# Substitutions in a minibinder against an adenylate/guanylate cyclase domain-containing protein

The target is an adenylate/guanylate cyclase domain-containing protein from Rhodobacterales.

Target sequence: MSVDRAILLCDVSGSTPLYEQHGDERASKMVHDCVEGMLEIANRRGGEFVRTKGDDVLCLFENADRALIAAKEILDYGTAGSVSVHGGLHYGTVLWRGTELFGGAVNVAARLSGRSKDNEVLLSGTFVEKIAPSQASELRPMGEMTLKGTEVPTEIYALLAPDEDGMTRLVAQPEMLNLKRRATETGAVVTLRFDGKTHTLHEGEEIKIGRSPECTIVIAEPWISRVHATMTVRGGLVEFTDRSAGGCSLTFGSTVDFFIRRQTVALTGEGSIEMAGAAVGTALPRVHFDITAA

Starting binder sequence: MSEELEEEIWELAKGLPPEERVRIMILISRYLAENGVNPGDFADQVDAAYDQLPDGGDPSSDEFVEILFAIADRMLRER

Computed backbone of the complex, before any changes:
């Protein structure tokens, strides 16, 4: 049976440190309590429970606005319980076969969750198109990306957990977002690795990546543009711009893949950038990045 | 370019997602290198052609192949 749904996948962040810090029995209870809390929140907001798998919760919603509210409350619940959560929100067609859920839309939600930072939910533009415009204005845009397996670029958005330092939590008026960014920005440091070399990028700096010997990171493959991409750190924001005809594939932390071509996107966390897109059976140049607070 | 390579590229382009278009550029770059044309110069010409597309256009797979073929054929004639 095929049906359109908002898809929420949330996961408990950093469970390994919990086990190391508290021991197996206590950490297991903390994770279990967090998962049950996430389920209760989703159910209260009209979510249809699909499964848990380890530390994650997968739920479907008929109403996308309710899914967003559930995600906000799950982030707040995790913060209050001193357990970090992260997740992904997508809207798309799912297929029930018996008690199992199939379809590319579930994979997209999982890709977004895999990319998300602790205390963050990433949202597809497809999902954001289904929520009220006033709710959409509260989200942080991350840039346009083509999700792997689709043909249309879409904006990716971020929903962040509440800030305990007195800033308005999840209130996303443009001026409040700018104030929150400035109040929380201590600068960013990007570590880039390619061909056994490490490069560090600090606030106010820009690097070029490409075939030209004048680039900071030189990739000497003939199909790579002379200046294939640039990366900047400005106001604590790490922006990556593809300038090529062939594009770049972005992988964040896990199996999550995005494709961009002649677009600028914001980077967070850690991941890799594959130059000139992705090609099955061909090892393409790959730059690894890791973004930390200054 | 050879008829065999062009036929291979057209077959490859059928249903090729945008992130995999680099496979076509790699094939053409190899052919150009084997035939005395600098494939870096080819990449520069492709970038320049993209810069001239209206509103930064996003060509179809067919249009992408046509752009690449036109550039490669011209560069082979002028080698």
């Amino acid at each position: 049976m095929s049906v359109d749904r908002a898809i929420l996948l949330c996961d408990v962040s950093g469970s390994t440190p919990l086990y190391e810090q508290h021991g197996d029995e206590r950490a297991s209870k903390m994770v279990h309590d967090c998962v049950e809390g996430m389920l209760e929140i989703a159910n209260r907001r009209g979510g249809e429970f699909v499964r848990t798998k380890g530390d994650d919760v997968l739920c479907l919603f008929e109403n996308a606005d309710r899914a967003l509210i559930a995600a906000k409350e799950i982030l707040d619940y995790g913060t209050a319980g001193s357990v970090s959560v992260h997740g992904g929100l997508h809207y798309g067609t799912v297929l029930w076969r018996g008690t199992e859920l199939f379809g590319g839309a579930v994979n997209v939600a999982a890709r977004l969750s895999g990319r998300s930072k602790d205390n963050e939910v990433l949202l597809s533009g497809t999902f954001v198109e289904k929520i009220a415009p006033s709710q959409a204005s509260e989200l942080r845009p991350m840039g346009e990306m083509t999700l792997k397996g689709t043909e249309v670029p879409t904006e990716i958005y971020a929903l962040l957990a509440p800030d305990e330092d007195g800033m308005t939590r999840l209130v996303a008026q443009p001026e409040m977002l700018n104030l929150k960014r400035r109040a929380t920005e201590t600068g960013a440091v990007v570590t880039l690795r390619f061909d056994g070399k490490t490069h560090t990028l600090h606030e106010g700096e820009e690097i070029k990546i490409g075939r030209s010997p004048e680039c900071t990171i030189v990739i000497a493959e003939p199909w790579i543009s002379r200046v294939h991409a640039t990366m900047t750190v400005r106001g604590g924001l790490v922006e990556f711009t593809d300038r090529s005809a062939g594009g770049c594939s972005l992988t964040f932390g896990s199996t999550v893949d995005f494709f961009i071509r002649r677009q600028t996107v914001a980077l967070t966390g850690e991941g890799s950038i594959e130059m000139a897109g992705a090609a099955v059976g061909t090892a393409l140049p790959r730059v690894h990045f890791d973004i930390t607070a200054a | 370019m050879s008829e065999e390579l062009e036929e291979e590229i057209w077959e490859l382009a059928k249903g090729l997602p945008p992130e995999e278009r680099v496979r076509i550029m790699i094939l053409i770059s190899r052919y150009l290198a084997e035939n005395g044309v600098n494939p870096g110069d080819f990449a520069d010409q492709v970038d320049a052609a993209y810069d001239q597309l209206p509103d930064g256009g996003d060509p179809s797979s067919d249009e992408f192949v046509e752009i690449l073929f036109a550039i490669a054929d011209r560069m082979l004639r002028e080698r």

All structures and binding effects described here come from computation, not measurement.

## 1. S60->V

In the S60->V mutant, predicted recognition of the target is poorer than in the parent, the best design so far. Neither side chain at this binder loop position holds a target contact. Nearby, however, binder D58 loses its salt bridge to target R261, which instead meets binder G56 and P59. Valine may reshape the loop unfavorably. The starting design remains the parent.

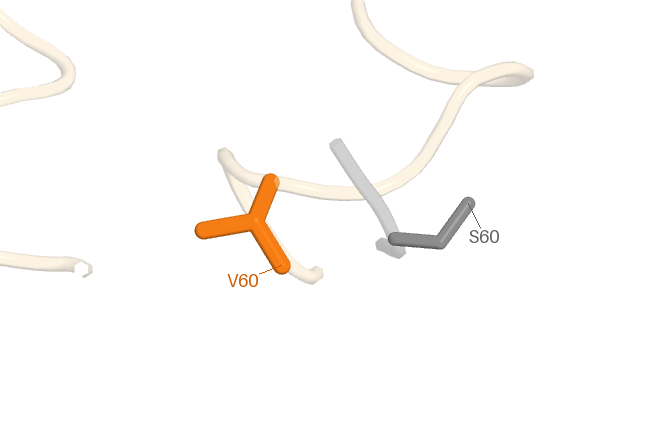
S60->V, with the old binder overlaid on the new pose: the old side chain is gray, the new one orange, and target residues, blue elsewhere, are too distant to draw. In every panel, a dashed line is a polar contact in that particular model; a bond that most other predictions lack is treated as absent in the text.

## 2. M25->G

The M25->G mutant is predicted to bind the target worse. Methionine in the binder's second helix grazes target W223, whereas glycine makes no lasting contact and may also loosen the helix. A new salt bridge between binder D44 and target R226 apparently cannot compensate.

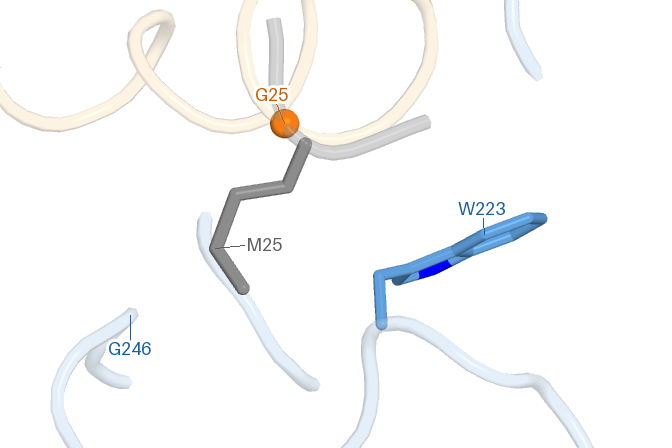
M25->G beside target W223 and G246.

## 3. I26->A and G57->N

When the I26->A, G57->N mutant is assessed, its computed binding is far weaker than the parent's. In the parent, I26 in helix 2 rests against target W223, and loop residue G57 brushes target R261. The mutant has no reliable bound model. Reduced hydrophobic cover for the tryptophan is a plausible cause, but either substitution could contribute.

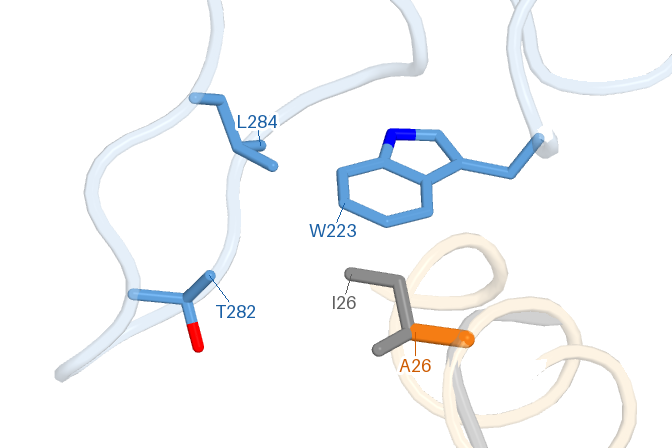
I26->A overlaid on the parent's pose, with target W223, T282 and L284.

## 4. E20->Q and N38->D

Under E20->Q and N38->D, predicted affinity moves upward, and this mutant becomes the parent. Binder position 20 only skims target A278 and V280 before and after, and position 38 has no stable contact in either form. Along helix 2, binder E19 gains packing against target A278, and binder V22 against target A279. Relocating a negative charge may help the helix settle against this target loop, though neither substitution can be credited alone.

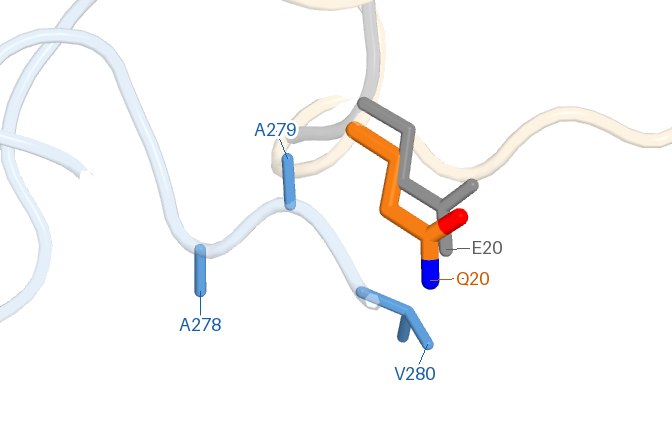
E20->Q near target A278, A279 and V280.

## 5. E19->I

In the E19->I mutant, modelled recognition of the target is much poorer. The parent's E19, in helix 2, lies against target F259 and A278 and forms a backbone-to-backbone hydrogen bond with the latter. The mutant cannot be placed with confidence. Isoleucine branches close to the main chain and may obstruct that close approach.

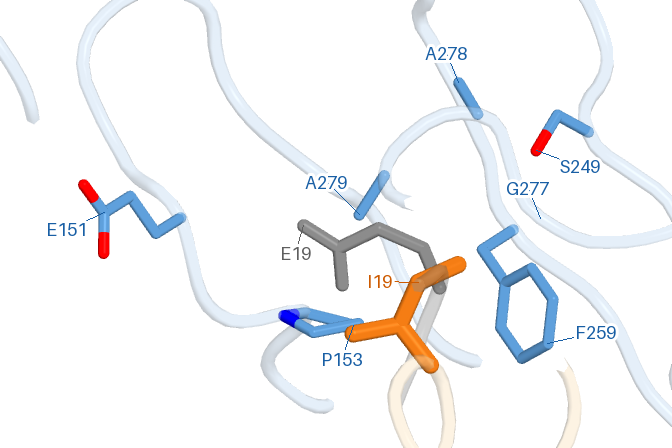
E19->I among target residues including F259, G277, A278 and A279.

## 6. P17->Q and E19->L

The P17->Q, E19->L mutant is expected to bind the target far worse, and its position on the target is uncertain. Binder P17 has no persistent contact to lose, whereas E19 engages target F259 and A278. Together with the isoleucine result, this suggests that position 19 suits flexible, polar glutamate better than a branched hydrocarbon, although losing proline may also matter.

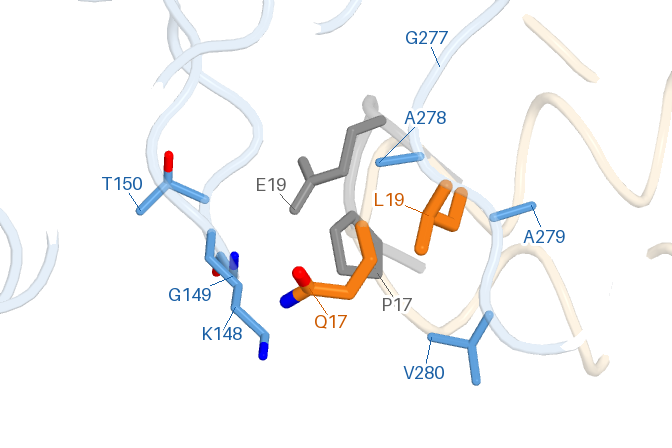
E19->L and P17->Q overlaid on the parent's pose, near target K148 to T150 and G277 to V280.

## 7. L16->F and D47->Y

For the L16->F, D47->Y mutant, binding is computed to be much weaker than the parent's. Binder L16 lies in a loop without steady target contact, but D47 in helix 3 hydrogen-bonds to target S225 and the backbone of target A245. No trustworthy complex emerges. Tyrosine is probably too bulky for this polar site, but its effect is not isolated.

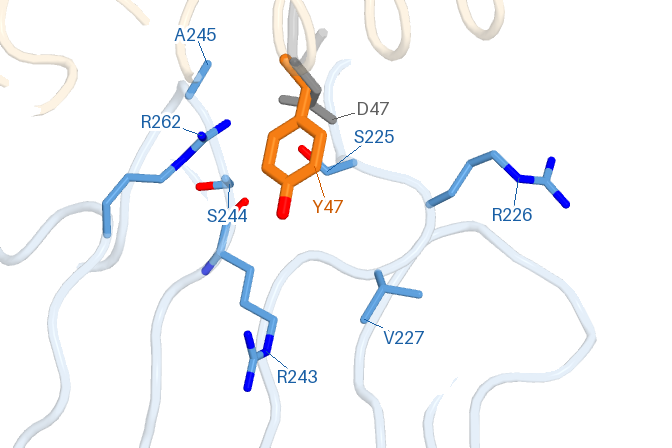
D47->Y overlaid on the parent's pose, near target S225, R226, A245 and R262.

## 8. P39->K and G40->F

Under P39->K and G40->F, predicted affinity hardly moves. In binder helix 3, lysine sits against target P222 as proline does. Phenylalanine trades glycine's backbone hydrogen bond to target R211 for packing against target R211, A220, E221 and P222.

The binder shifts: its D44 and D47 gain salt bridges to target R226 and R211, respectively, while its D47 releases the backbone of target A245 and its V22 leaves target A279. Gains and losses seem to cancel, and the parent is kept.

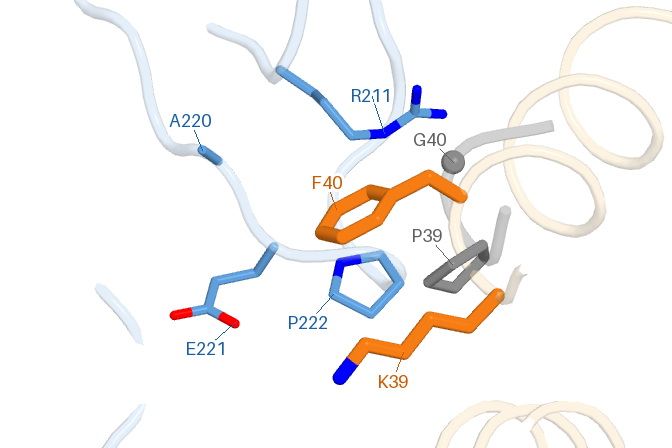
G40->F and P39->K with target R211, A220, E221 and P222.

## 9. P18->F and S60->D

In the P18->F, S60->D mutant, predicted recognition is far poorer, with no dependable bound arrangement. The parent's P18, in helix 2, lies against target F259, while its S60 has no steady partner. Phenylalanine may crowd the target's ring, or aspartate may disturb the binder loop, as valine appears to do. This mutant cannot separate the possibilities.

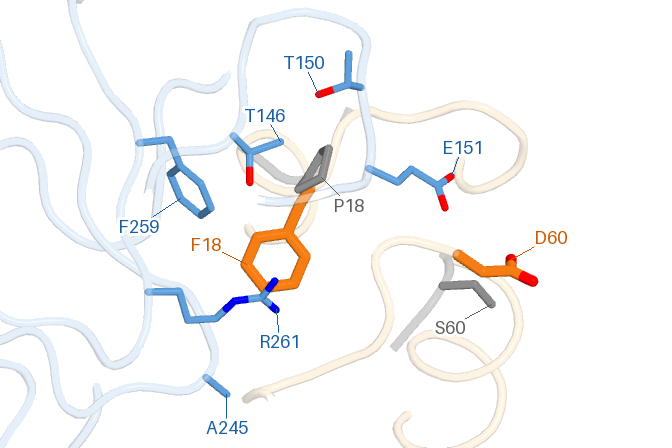
P18->F and S60->D overlaid on the parent's pose, with target residues including F259 and R261.

## 10. L16->F and R23->Y

The L16->F, R23->Y mutant is predicted to bind much worse, and its contacts cannot be assigned reliably. In the parent, R23 in helix 2 leans on target A279, a fit that a rigid ring may not reproduce. However, L16->F also appears in mutant 7 and could harm both, even though binder L16 holds no target contact.

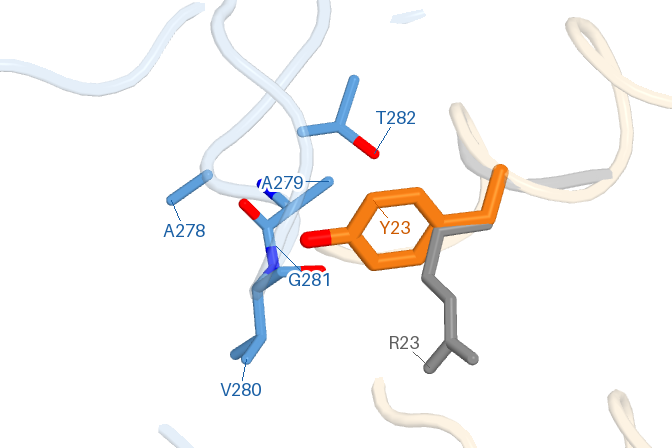
R23->Y overlaid on the parent's pose, beside target A278 to T282.

## 11. I26->G

Assessed against the parent, the I26->G mutant is computed to bind less strongly. Packing against target W223 gives way to a backbone hydrogen bond with target G277 as the binder shifts. Binder V22 also leaves W223, and binder E19 loses its hold on target A278. Fresh packing against target A245, G246 and A279 seems an inadequate replacement.

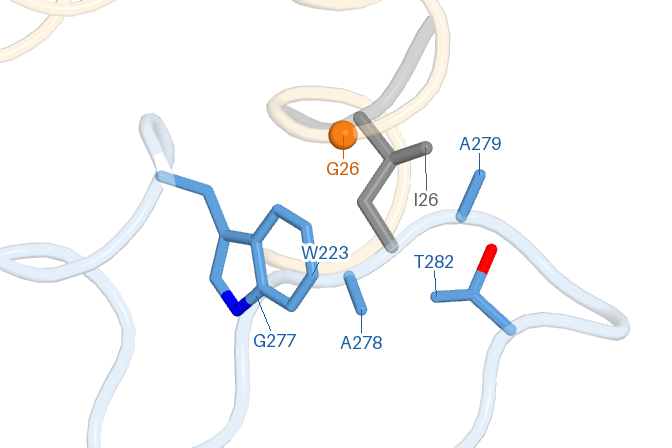
I26->G with target W223, G277 to A279, and T282.

## 12. P17->M

Under P17->M, modelled affinity moves downward. Methionine reaches target E151, whereas proline has no regular partner, so the contacts do not explain the decline. Proline's rigidity may help organize the binder loop leading into helix 2.

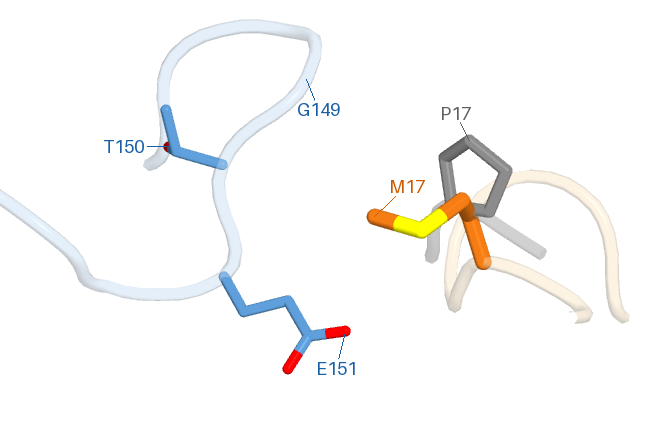
P17->M near target G149, T150 and E151.

## 13. P17->A and S29->A

In the P17->A, S29->A mutant, computed recognition is much poorer. Neither alanine keeps a target contact, so the light touch of binder S29, in helix 2, on target W223 disappears. Binder D47 loses its hydrogen bond to target A245, although new packing appears at target S225, R261 and R262. Losing proline may again contribute, but its share is unknown.

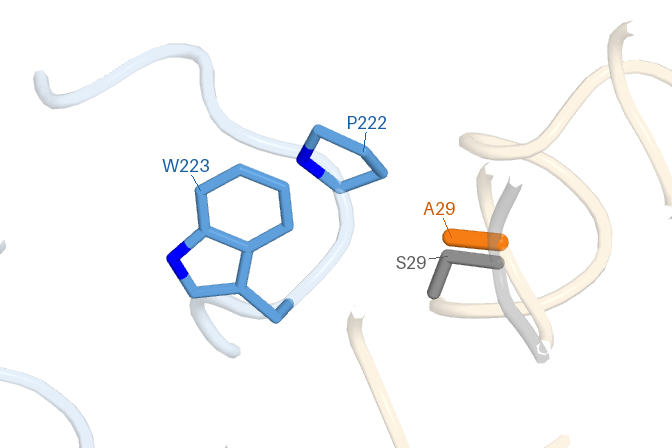
S29->A beside target P222 and W223.

## 14. A43->M

The A43->M mutant is predicted to bind the target better and becomes the parent. Alanine in binder helix 3 only just reaches target R211, P222 and I224, whereas methionine packs against target W223. Binder M25 also gains contact with target G246. A long, flexible, nonpolar side chain can mold itself to a tryptophan ring, which probably accounts for the gain.

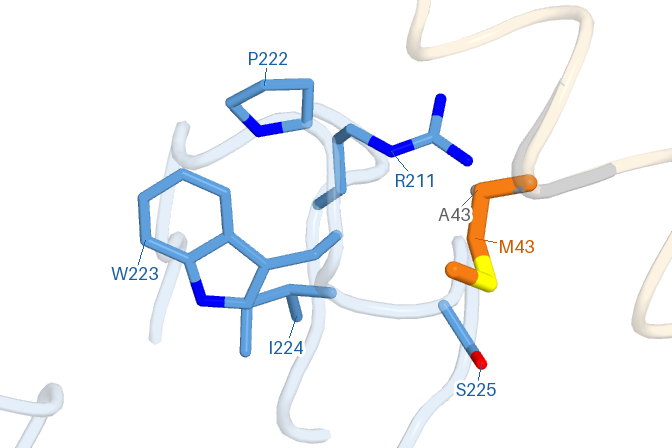
A43->M, with the old binder overlaid on the new pose, beside target R211 and P222 to S225.

## 15. V46->A

For the V46->A mutant, binding is expected to be weaker than the new parent's. Valine in binder helix 3 makes glancing contact with target A245, which alanine does not maintain. Binder Y50, one turn along, also loses its packing against target R261, suggesting that valine supports neighboring contacts.

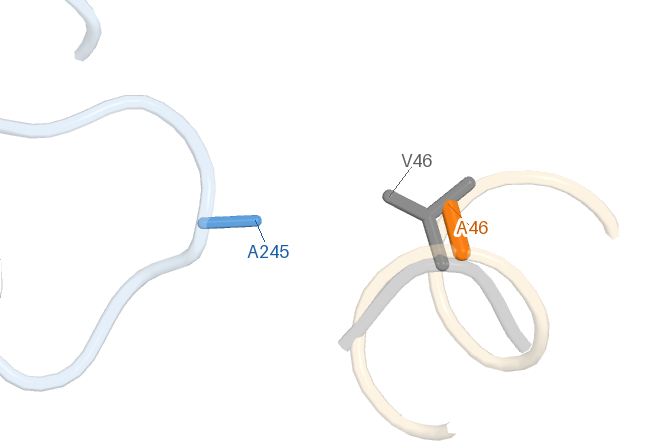
V46->A beside target A245.

## 16. D44->S

Under D44->S, predicted affinity falls sharply, and the parent is kept. Aspartate in binder helix 3 forms a salt bridge with target R211 and lies against target R226; serine offers only a hydrogen bond to R211. Binder D47 also loses its bond to target A245, despite added packing at target W223 and S225. A neutral hydroxyl is probably a poor substitute for negative charge beside these arginines.

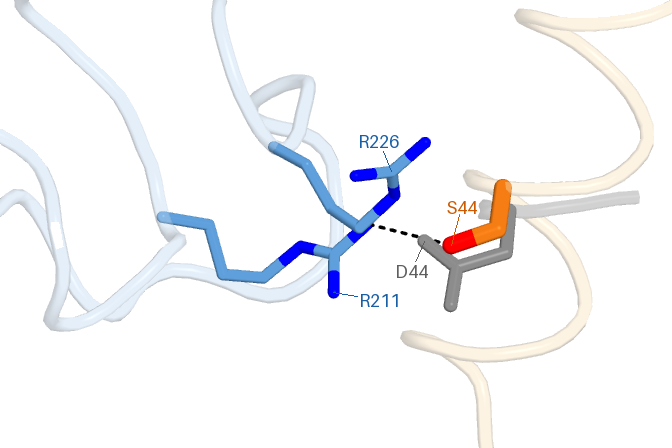
D44->S with target R211 and R226.

## The resulting design and the target's preferences

The best design carries E20->Q, N38->D and A43->M. It has a confidently modelled interface and is predicted to bind far better than the start.

Final binder sequence: MSEELEEEIWELAKGLPPEQRVRIMILISRYLAENGVDPGDFMDQVDAAYDQLPDGGDPSSDEFVEILFAIADRMLRER

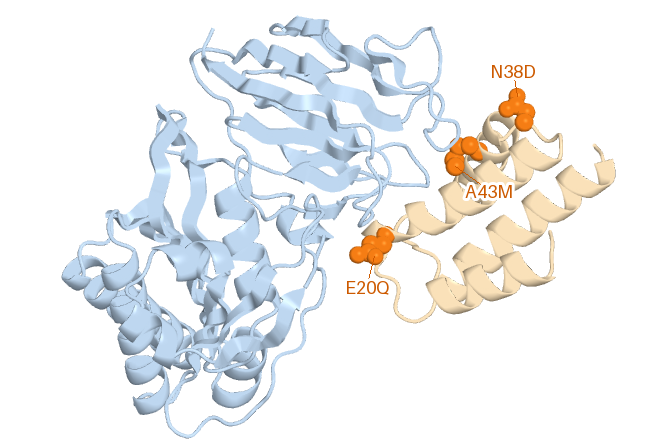
The final complex, with the target pale blue, the binder pale orange and the side chains that differ from the start as orange spheres.

The predictions favor a binder that meets the target's loops with both nonpolar packing and negative charge. Target W223 is best served by sizeable hydrophobic side chains, binder I26 and M43. Compact binder P18 and flexible E19 meet the target strand residue F259, while binder E19, V22 and R23 line the target loop from A276 to A279. Binder M25 and Y50 cover target A245, with apparent support from binder V46.

Acidic binder residues D44, D51 and D58 pair with target R211, R262 and R261, respectively, and the small, polar binder D47 supplies hydrogen bonds to target S225 and A245. The predictions also favor keeping binder P17, and Q20 with D38 as a pair. They disfavor neutralizing binder position 44, shrinking 25, 26 or 46, and placing branched hydrocarbons at 19 or 60. Aromatic residues at 16, 18, 23 and 47 are suspect, though seen only in double mutants, while phenylalanine at 40 appears tolerated alongside lysine at 39.